The target was a bacterial protein containing an immunity protein 63 domain. Its binding site was largely helical, combining a hydrophobic surface with charged side chains and extending onto neighboring strands and loops.

Target sequence: MIIKLKNKIESEVAKIGNLKLDEFGIYFSEQPSYYPEGISVIEDGNGRYNLVFTERGEITSEIPKLDDNEVTYQILKIIIKNISSHNIDEKDVDLIDNLIKNNEFEKVSQLVEKVQENRYRYEKELFEKISPLYTSWYEREHS

Starting design, an 89-residue minibinder: MKKKSKTKKEEEEEEIDPDIAEVWDLLRKLRYEAELERKRQGKRSGEEQQKHLELLEELEEKLMEADDKEEKLEILKEKLKVVIRMLLQ

In silico complex, binder last:
Amino acid sequence: MIIKLKNKIESEVAKIGNLKLDEFGIYFSEQPSYYPEGISVIEDGNGRYNLVFTERGEITSEIPKLDDNEVTYQILKIIIKNISSHNIDEKDVDLIDNLIKNNEFEKVSQLVEKVQENRYRYEKELFEKISPLYTSWYEREHS
Amino acid sequence: MKKKSKTKKEEEEEEIDPDIAEVWDLLRKLRYEAELERKRQGKRSGEEQQKHLELLEELEEKLMEADDKEEKLEILKEKLKVVIRMLLQ
């Protein structure tokens, strides 16, 4: 089950790039154990999966009882948001800093919102390359 | 939008300088949004997030020690830059 899930997720990720899951700190375990740093996908023994988030050996979050599509969506979302966060335009950061320097705070708010909207559109485009199902789930979360 | 609904003392402490009031409101809003976005991403905290949080603590200490409105504003502007990076990255 978990090897099949890993292969499915790798296949979906391949639609948006040559990306390795462990480079995002995402690991799959057939045993009820988790890695001390990152995200562990663990079978729960009932045909479902738990996502366990750890930092410095400590569990910081957990999403339990996910079916195949739900865990796939959560992993894809993590990857897509990671890609989009590293794809931020330094020109926008510079513009924001300059507006702050000039005390143009209403414009700072407007520009941050624009950057967030553009980022959302980029993330949605990535989901669209993978699946209309996951795209619709992502849209629902943001409405 | 009527800012005069605020009391005279609160306005004079926070909002005599409209720039300070605007930065403070924006900080509050964006800090909340950054926390929500992080929860929705399930994002690893990592070294960058810890660095940002430590910087915010340092800036808060400096803010509490500042007596001058201009100094306070510059510290708030630095906090705003950090919060925006936390939100967008």

All structures and changes in binding described here were computed, and none was measured.

In the starting model, the binder's second and fourth helices lay against target Ile100, Phe105, Val108 and Val112. The end of the second helix and the following loop reached target Glu55, Lys77 and Lys81. Each mutant was made from, and compared with, the working design, meaning the best one so far.

The predicted effect of L73F, K77L and R85T on binding was strongly unfavorable. On the fourth helix, binder Lys77 had hydrogen-bonded to target Asn103 and the Lys101 backbone, while binder Arg85 had paired with target Asp97. Leucine cannot make those hydrogen bonds, and threonine carries no charge. The mutant could not be placed reliably on the target, however, so the cause remained uncertain.

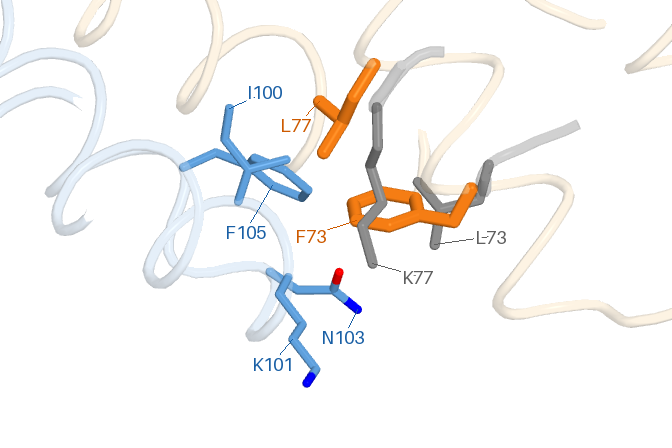
K77L and L73F, laid onto the earlier pose near target Ile100, Lys101, Asn103 and Phe105, with old side chains gray, new ones orange and target residues blue. In every panel, a dashed line is a polar contact in that particular model; the discussion ignores those that don't recur across predictions.

The computed consequence of E22D, L26V, K29Q and R44H was essentially preserved binding. On the second helix, the shorter Asp22 and Val26 both touched target Phe105, and binder Gln29 traded a salt bridge with target Glu113 for a hydrogen bond to Ser109. In the binder's loop, His44 settled against target Phe53. These exchanges apparently balanced, and none was kept.

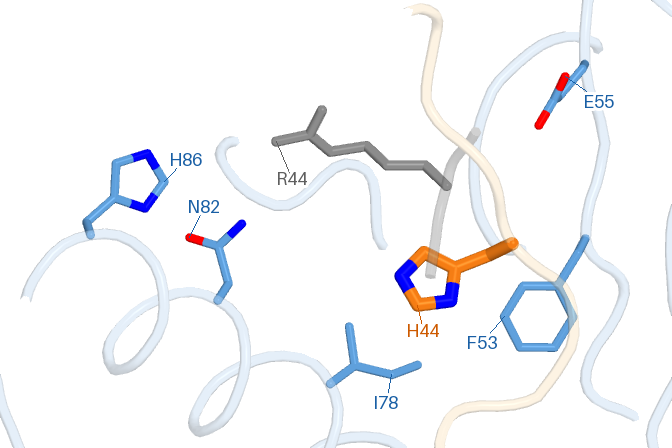
R44H beside target Phe53, Glu55 and Ile78.

Given V23W, R40Y, L87D and L88Q, the mutant was expected to bind far less well than the working design. Binder Trp23 spread across target Ile100, Phe105 and Val108, and binder Asp87 formed a salt bridge with target Arg119. Yet the two leucines' packing against target Val115 and Gln116 disappeared, and the binder moved. Polar groups on a hydrophobic surface, or the bulk of tryptophan, may have displaced it.

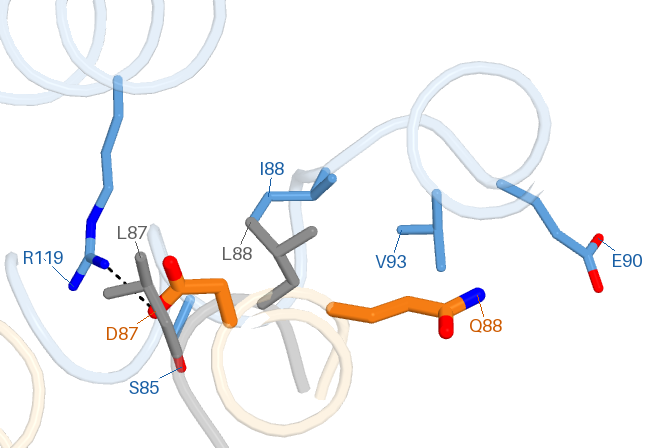
L88Q and L87D near target Val93 and Arg119, with the old binder laid onto the new pose.

Swapping in V23Q, L26A, K29R and E37A left a weaker predicted binder. Binder Ala26 no longer reached target Val108 and Ser109, and the salt bridges from positions 29 and 37 to target Glu113 and Lys81 were lost, although arginine retained lysine's charge. The second helix had probably loosened its hold at several points.

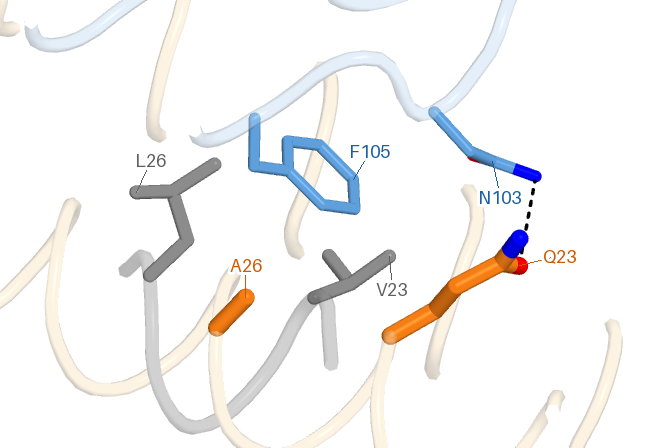
L26A and V23Q near target Asn103 and Phe105, with the old binder laid onto the new pose.

For K29R, E33I, R38G and L88Y, the modelled effect on binding was unfavorable. Binder Tyr88 added packing against target Ile88 and Ile96. Target Glu55, however, lost both its salt bridge with binder Arg38 and its hydrogen bonds with binder Ser45, and position 29 again gave up its salt bridge. These polar losses may have outweighed any benefit from the ring.

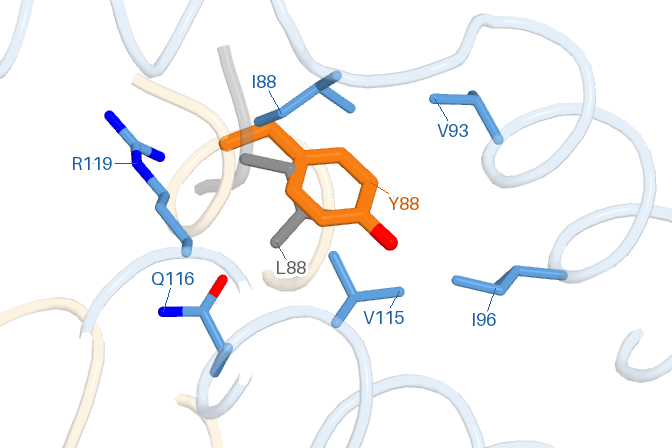
L88Y among target Ile88, Ile96, Val115 and Arg119.

E37A, R40W, L73E and L88F resulted in roughly unchanged predicted binding. Near the end of the fourth helix, binder Phe88 nestled among target Ile88, Val93, Ile96, Val112, Val115 and Gln116, a mostly aliphatic pocket suited to a nonpolar ring. Meanwhile the salt bridge to target Lys81 and the bonds from binder Ser45 to target Glu55 vanished. Gains and losses may have cancelled, and the starting design remained in place.

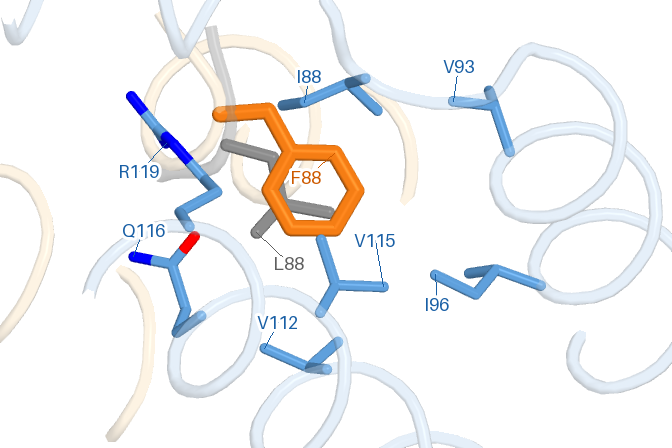
L88F among target Ile88, Val93, Ile96 and Val115.

With W24T, Q50R and L88F, the mutant was expected to surpass the working design in binding. Binder Phe88 occupied the same pocket, this time without those polar losses. On the third helix, Arg50 formed a salt bridge with target Glu55 where glutamine had made no lasting contact, despite lying against the like-charged target Arg56. Binder position 24 stayed out of the interface. The ring and the ion pair were both plausible contributors, though neither was isolated, and all three substitutions were carried forward.

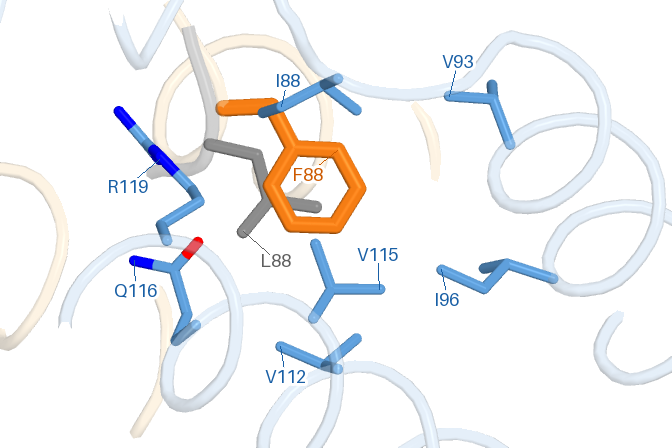
L88F with target Val93, Ile96, Val112 and Gln116.

Introducing E22M, V23F, R40Y and K77M made for a much weaker binder in the prediction. Binder Met77 still lay against target Ile100 and Phe105 but lacked lysine's hydrogen bonds, while binder Tyr40 found target Ile39, Phe53 and Ile78. The binder shifted, separating its Leu26 from target Val108 and its Leu80 from target Phe105. The new rings may have been accommodated at the expense of existing packing.

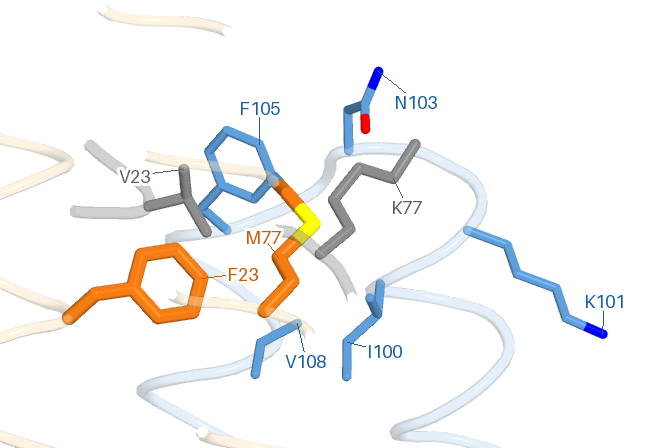
K77M and V23F near target Ile100, Asn103 and Phe105.

The predicted effect of R44G, S45N and L80M on binding was negligible, and they were not retained. In the binder's loop, Gly44 gave up packing against target Gly38 and Glu55, while Asn45 kept a backbone hydrogen bond to the latter. Binder Met80 covered target Ile100 and Phe105 as leucine had, suggesting that a similarly sized hydrophobic side chain could serve there.

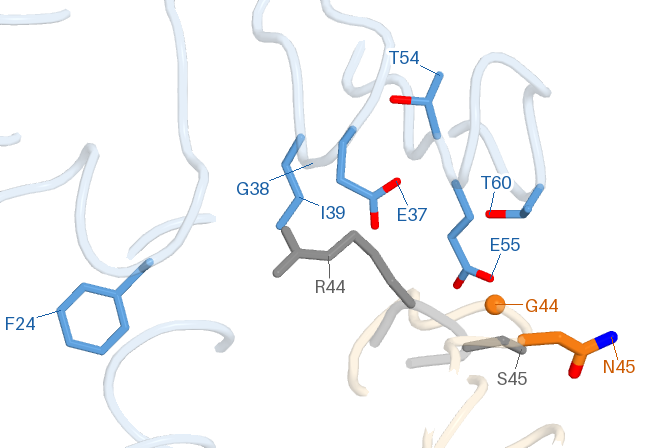
R44G and S45N beside target Gly38, Glu55 and Thr60.

The consequence of L30D, G42S and L73A was greatly weakened binding in the model. Binder Ala73 lost touch with target Phe105, the pose changed, and binder Lys77 parted from target Lys101. Binder Leu30 had only grazed target Val112, but placing a carboxylate near that nonpolar surface may have been costly. The modest original contacts did not fully explain so large a decline.

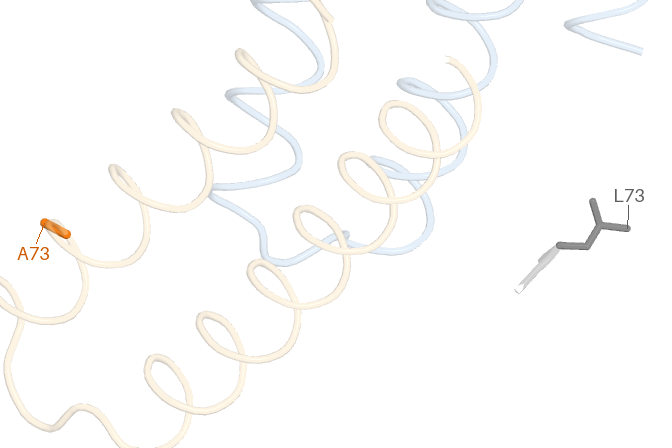
L73A, with the old binder laid onto the new pose and no target residue near enough to draw.

Given L73M, L80D and R85A, binding was expected to fall far short of the working design's, and no dependable complex emerged. Binder Leu80 had rested on target Ile100 and Phase105, where aspartate would have to shed water without a compensating charge. That was a likely cause, although the simultaneous removal of binder Arg85 could also have mattered.

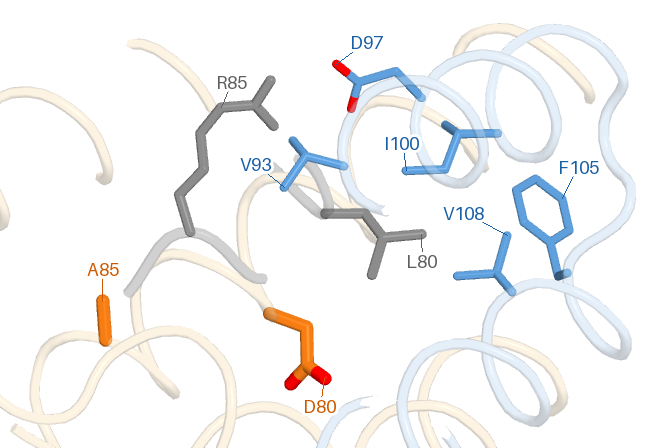
L80D and R85A, laid onto the earlier pose near target Asp97, Ile100 and Phase105.

Swapping in A34V, Q41M, K43G and K81R produced a stronger predicted binder. At the end of the second helix, Gln41 had touched only target Lys81, whereas methionine also reached target Lys77 and Ile78. Its flexible, nonpolar chain suited a surface of isoleucine and lysine methylene groups. Beside the new Gly43, binder Gly42 gained a backbone hydrogen bond to target Ser61 and binder Arg44 met target Phe53, perhaps because glycine freed the loop. Binder Val34 made no lasting contact, and binder Arg81 kept target Ile100 but left Asp97. All four entered the working design, their separate contributions unresolved.

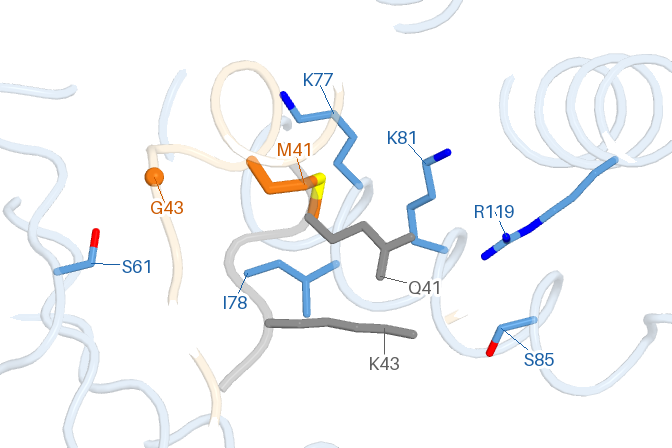
Q41M and K43G near target Ser61, Lys77, Ile78 and Lys81.

K29R, E37Y and R50F had an unfavorable effect on computed binding. Binder Arg29 maintained the hydrogen bond to target Ser109, but the two aromatic residues abolished salt bridges with target Lys81 and Glu55. Binder Phe50 still leaned on that glutamate, probably a poor replacement for a complementary charge.

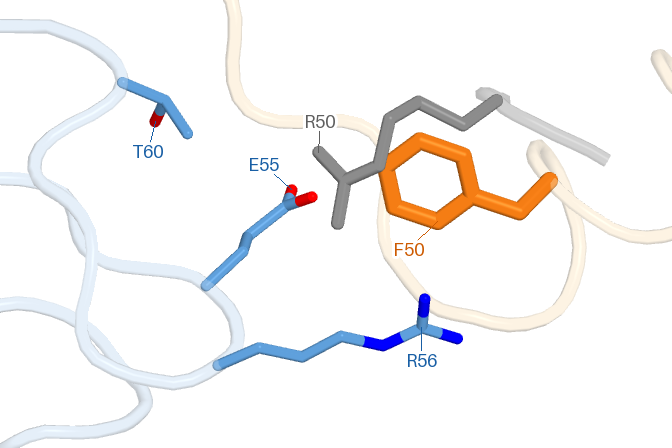
R50F beside target Glu55, Arg56 and Thr60.

The outcome of D19N, V23I and E47Y was largely preserved predicted binding. Binder Asn19 lost the hydrogen bond to target Asn103, while binder Ile23 stayed on target Phe105. Replacing binder Glu47 removed both an attraction to target Arg56 and a repulsion from target Glu37, which may have offset each other. The working design was unchanged.

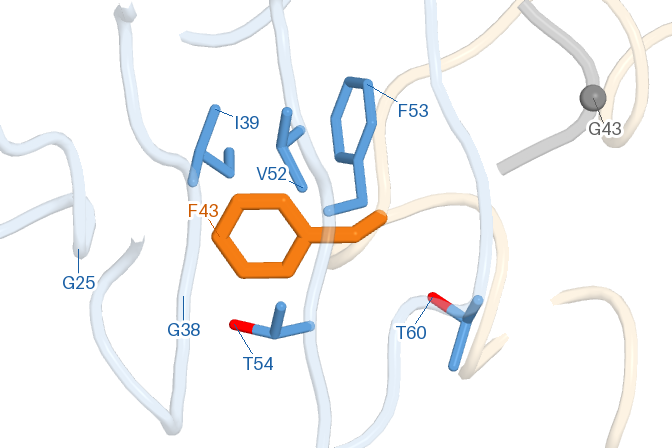
G43F, laid onto the earlier pose near target Gly38, Ile39 and Phe53.

Correction of order is needed here: the mutant carrying G43F, R81P and I84G was made just before the one above, from the same working design, and was expected to bind far more weakly, with no trustworthy placement on the target. Binder Arg81 and Ile84 had packed against target Ile100 and Val112, respectively. Proline and glycine both tend to destabilize helices and may have disrupted the fourth, while phenylalanine may have crowded the loop. The milder substitutions at positions 19, 23 and 47 had left that helix's sequence intact.

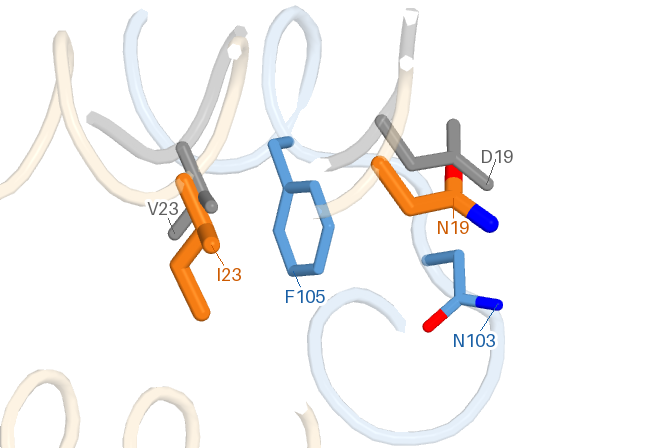
D19N and V23I beside target Asn103 and Phe105.

Swapping in L80K, L87D and Q89I left a far weaker predicted binder, whose position could not be established. Charges replaced the leucines that had covered target Ile100, Phe105 and Gln116, the likeliest source of the damage. Binder Gln89 had bonded to target Arg119 through its backbone, which isoleucine could in principle also do.

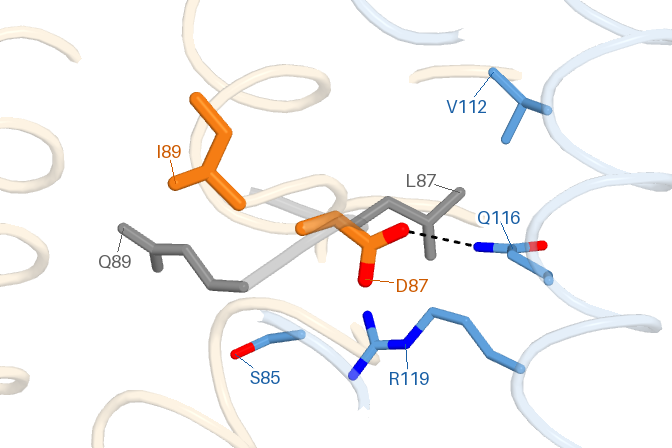
L87D and Q89I near target Gln116 and Arg119.

The modelled effect of P18I, S45K and E47P on binding was about neutral, and they were not adopted. Binder position 18 lay outside the interface, and binder Ser45 by now only brushed the target. Binder Pro47 lost the bonds to target Glu55 and Arg56 along with the repulsion from target Glu37, again suggesting little net contribution from that position.

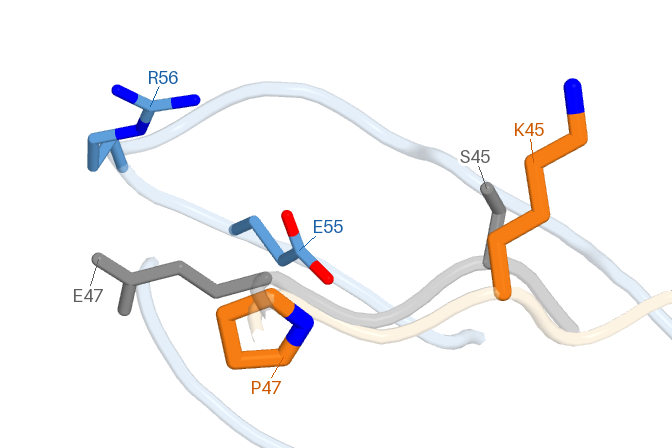
E47P and S45K near target Glu55 and Arg56.

The predicted consequence of R40F, R50Q and L73V was weakened binding. Binder Phe40 packed against target Lys77 but lost arginine's hydrogen bond to the target Glu141 backbone and its contact with His142. Binder Gln50 let go of target Glu55, and binder Val73 no longer reached target Phe105. Any of these losses could have contributed, although both mutants that replaced Arg50 had now fared worse.

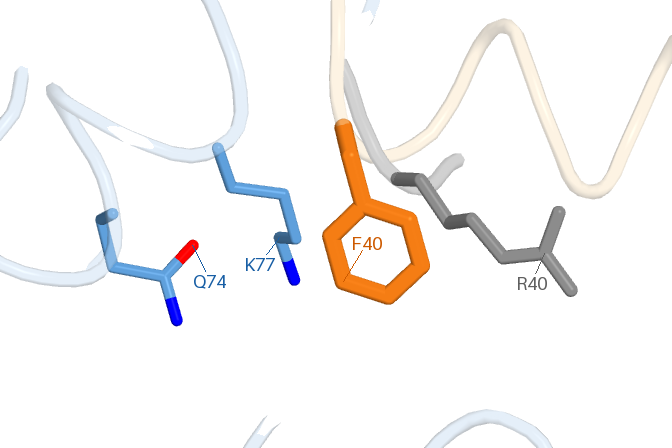
R40F near target Gln74 and Lys77, with the old binder laid onto the new pose.

Given D19Q, E22A, E47V and K77E, the mutant was expected roughly to equal the working design in binding, and it was not kept. Binder Glu77 lost lysine's hydrogen bonds yet still packed against target Ile100 and Phe105. Tolerance of this charge reversal suggested that those bonds were dispensable here, and that their loss alone was unlikely to explain the earlier declines involving K77L and K77M.

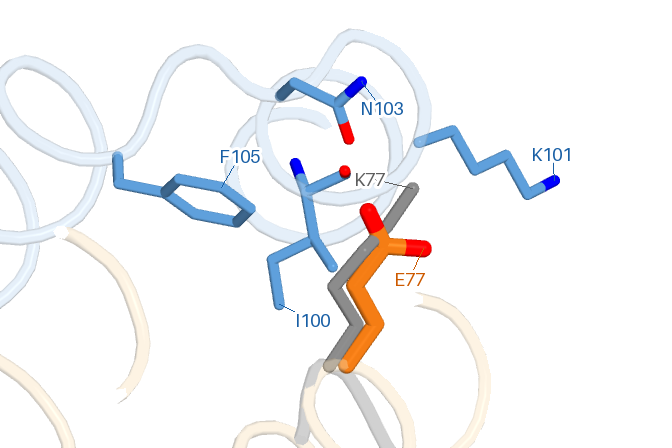
K77E beside target Ile100, Lys101, Asn103 and Phe105.

The best design overall carried W24T, A34V, Q41M, K43G, Q50R, K81R and L88F. It was predicted to bind better than the starting design, and its interface was modelled with confidence.

Final sequence: MKKKSKTKKEEEEEEIDPDIAEVTDLLRKLRYEVELERKRMGGRSGEEQRKHLELLEELEEKLMEADDKEEKLEILKEKLRVVIRMLFQ

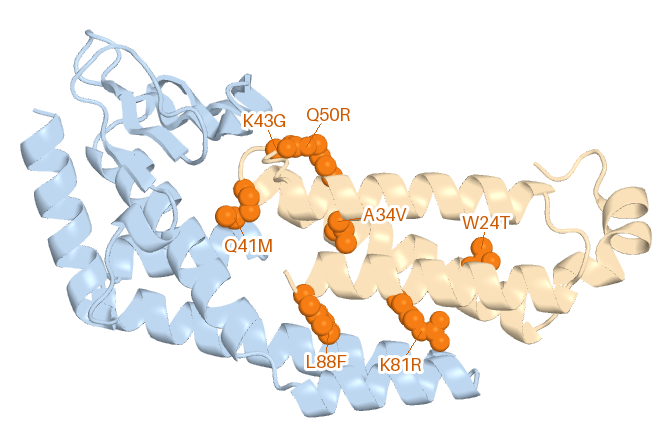
The final complex, with the target pale blue, the binder pale orange and side chains that differ from the start shown as orange spheres.

The predictions favored a hydrophobic face on the binder's fourth helix: leucine or methionine at position 80 against target Ile100 and Phe105, isoleucine at 84 against target Val112, leucine at 87 against target Gln116, and phenylalanine at 88 in the adjoining aliphatic pocket. On the second helix, moderately sized aliphatic residues suited positions 23 and 26. Elsewhere, the favored combination placed binder Met41 against target Ile78, glycine at loop position 43, and binder Arg50 opposite target Glu55. Binder positions 19, 44, 45 and 47 were comparatively permissive.

Because the substitutions came in groups, these preferences remained inferences. The predictions went against mutants with charges at binder positions 30, 80 or 87, aromatic bulk at 23, or helix breakers at 81 and 84, and against those that replaced Arg50 or Arg85. Added packing was favored when the binder also kept its pose and its polar hold on target Glu55.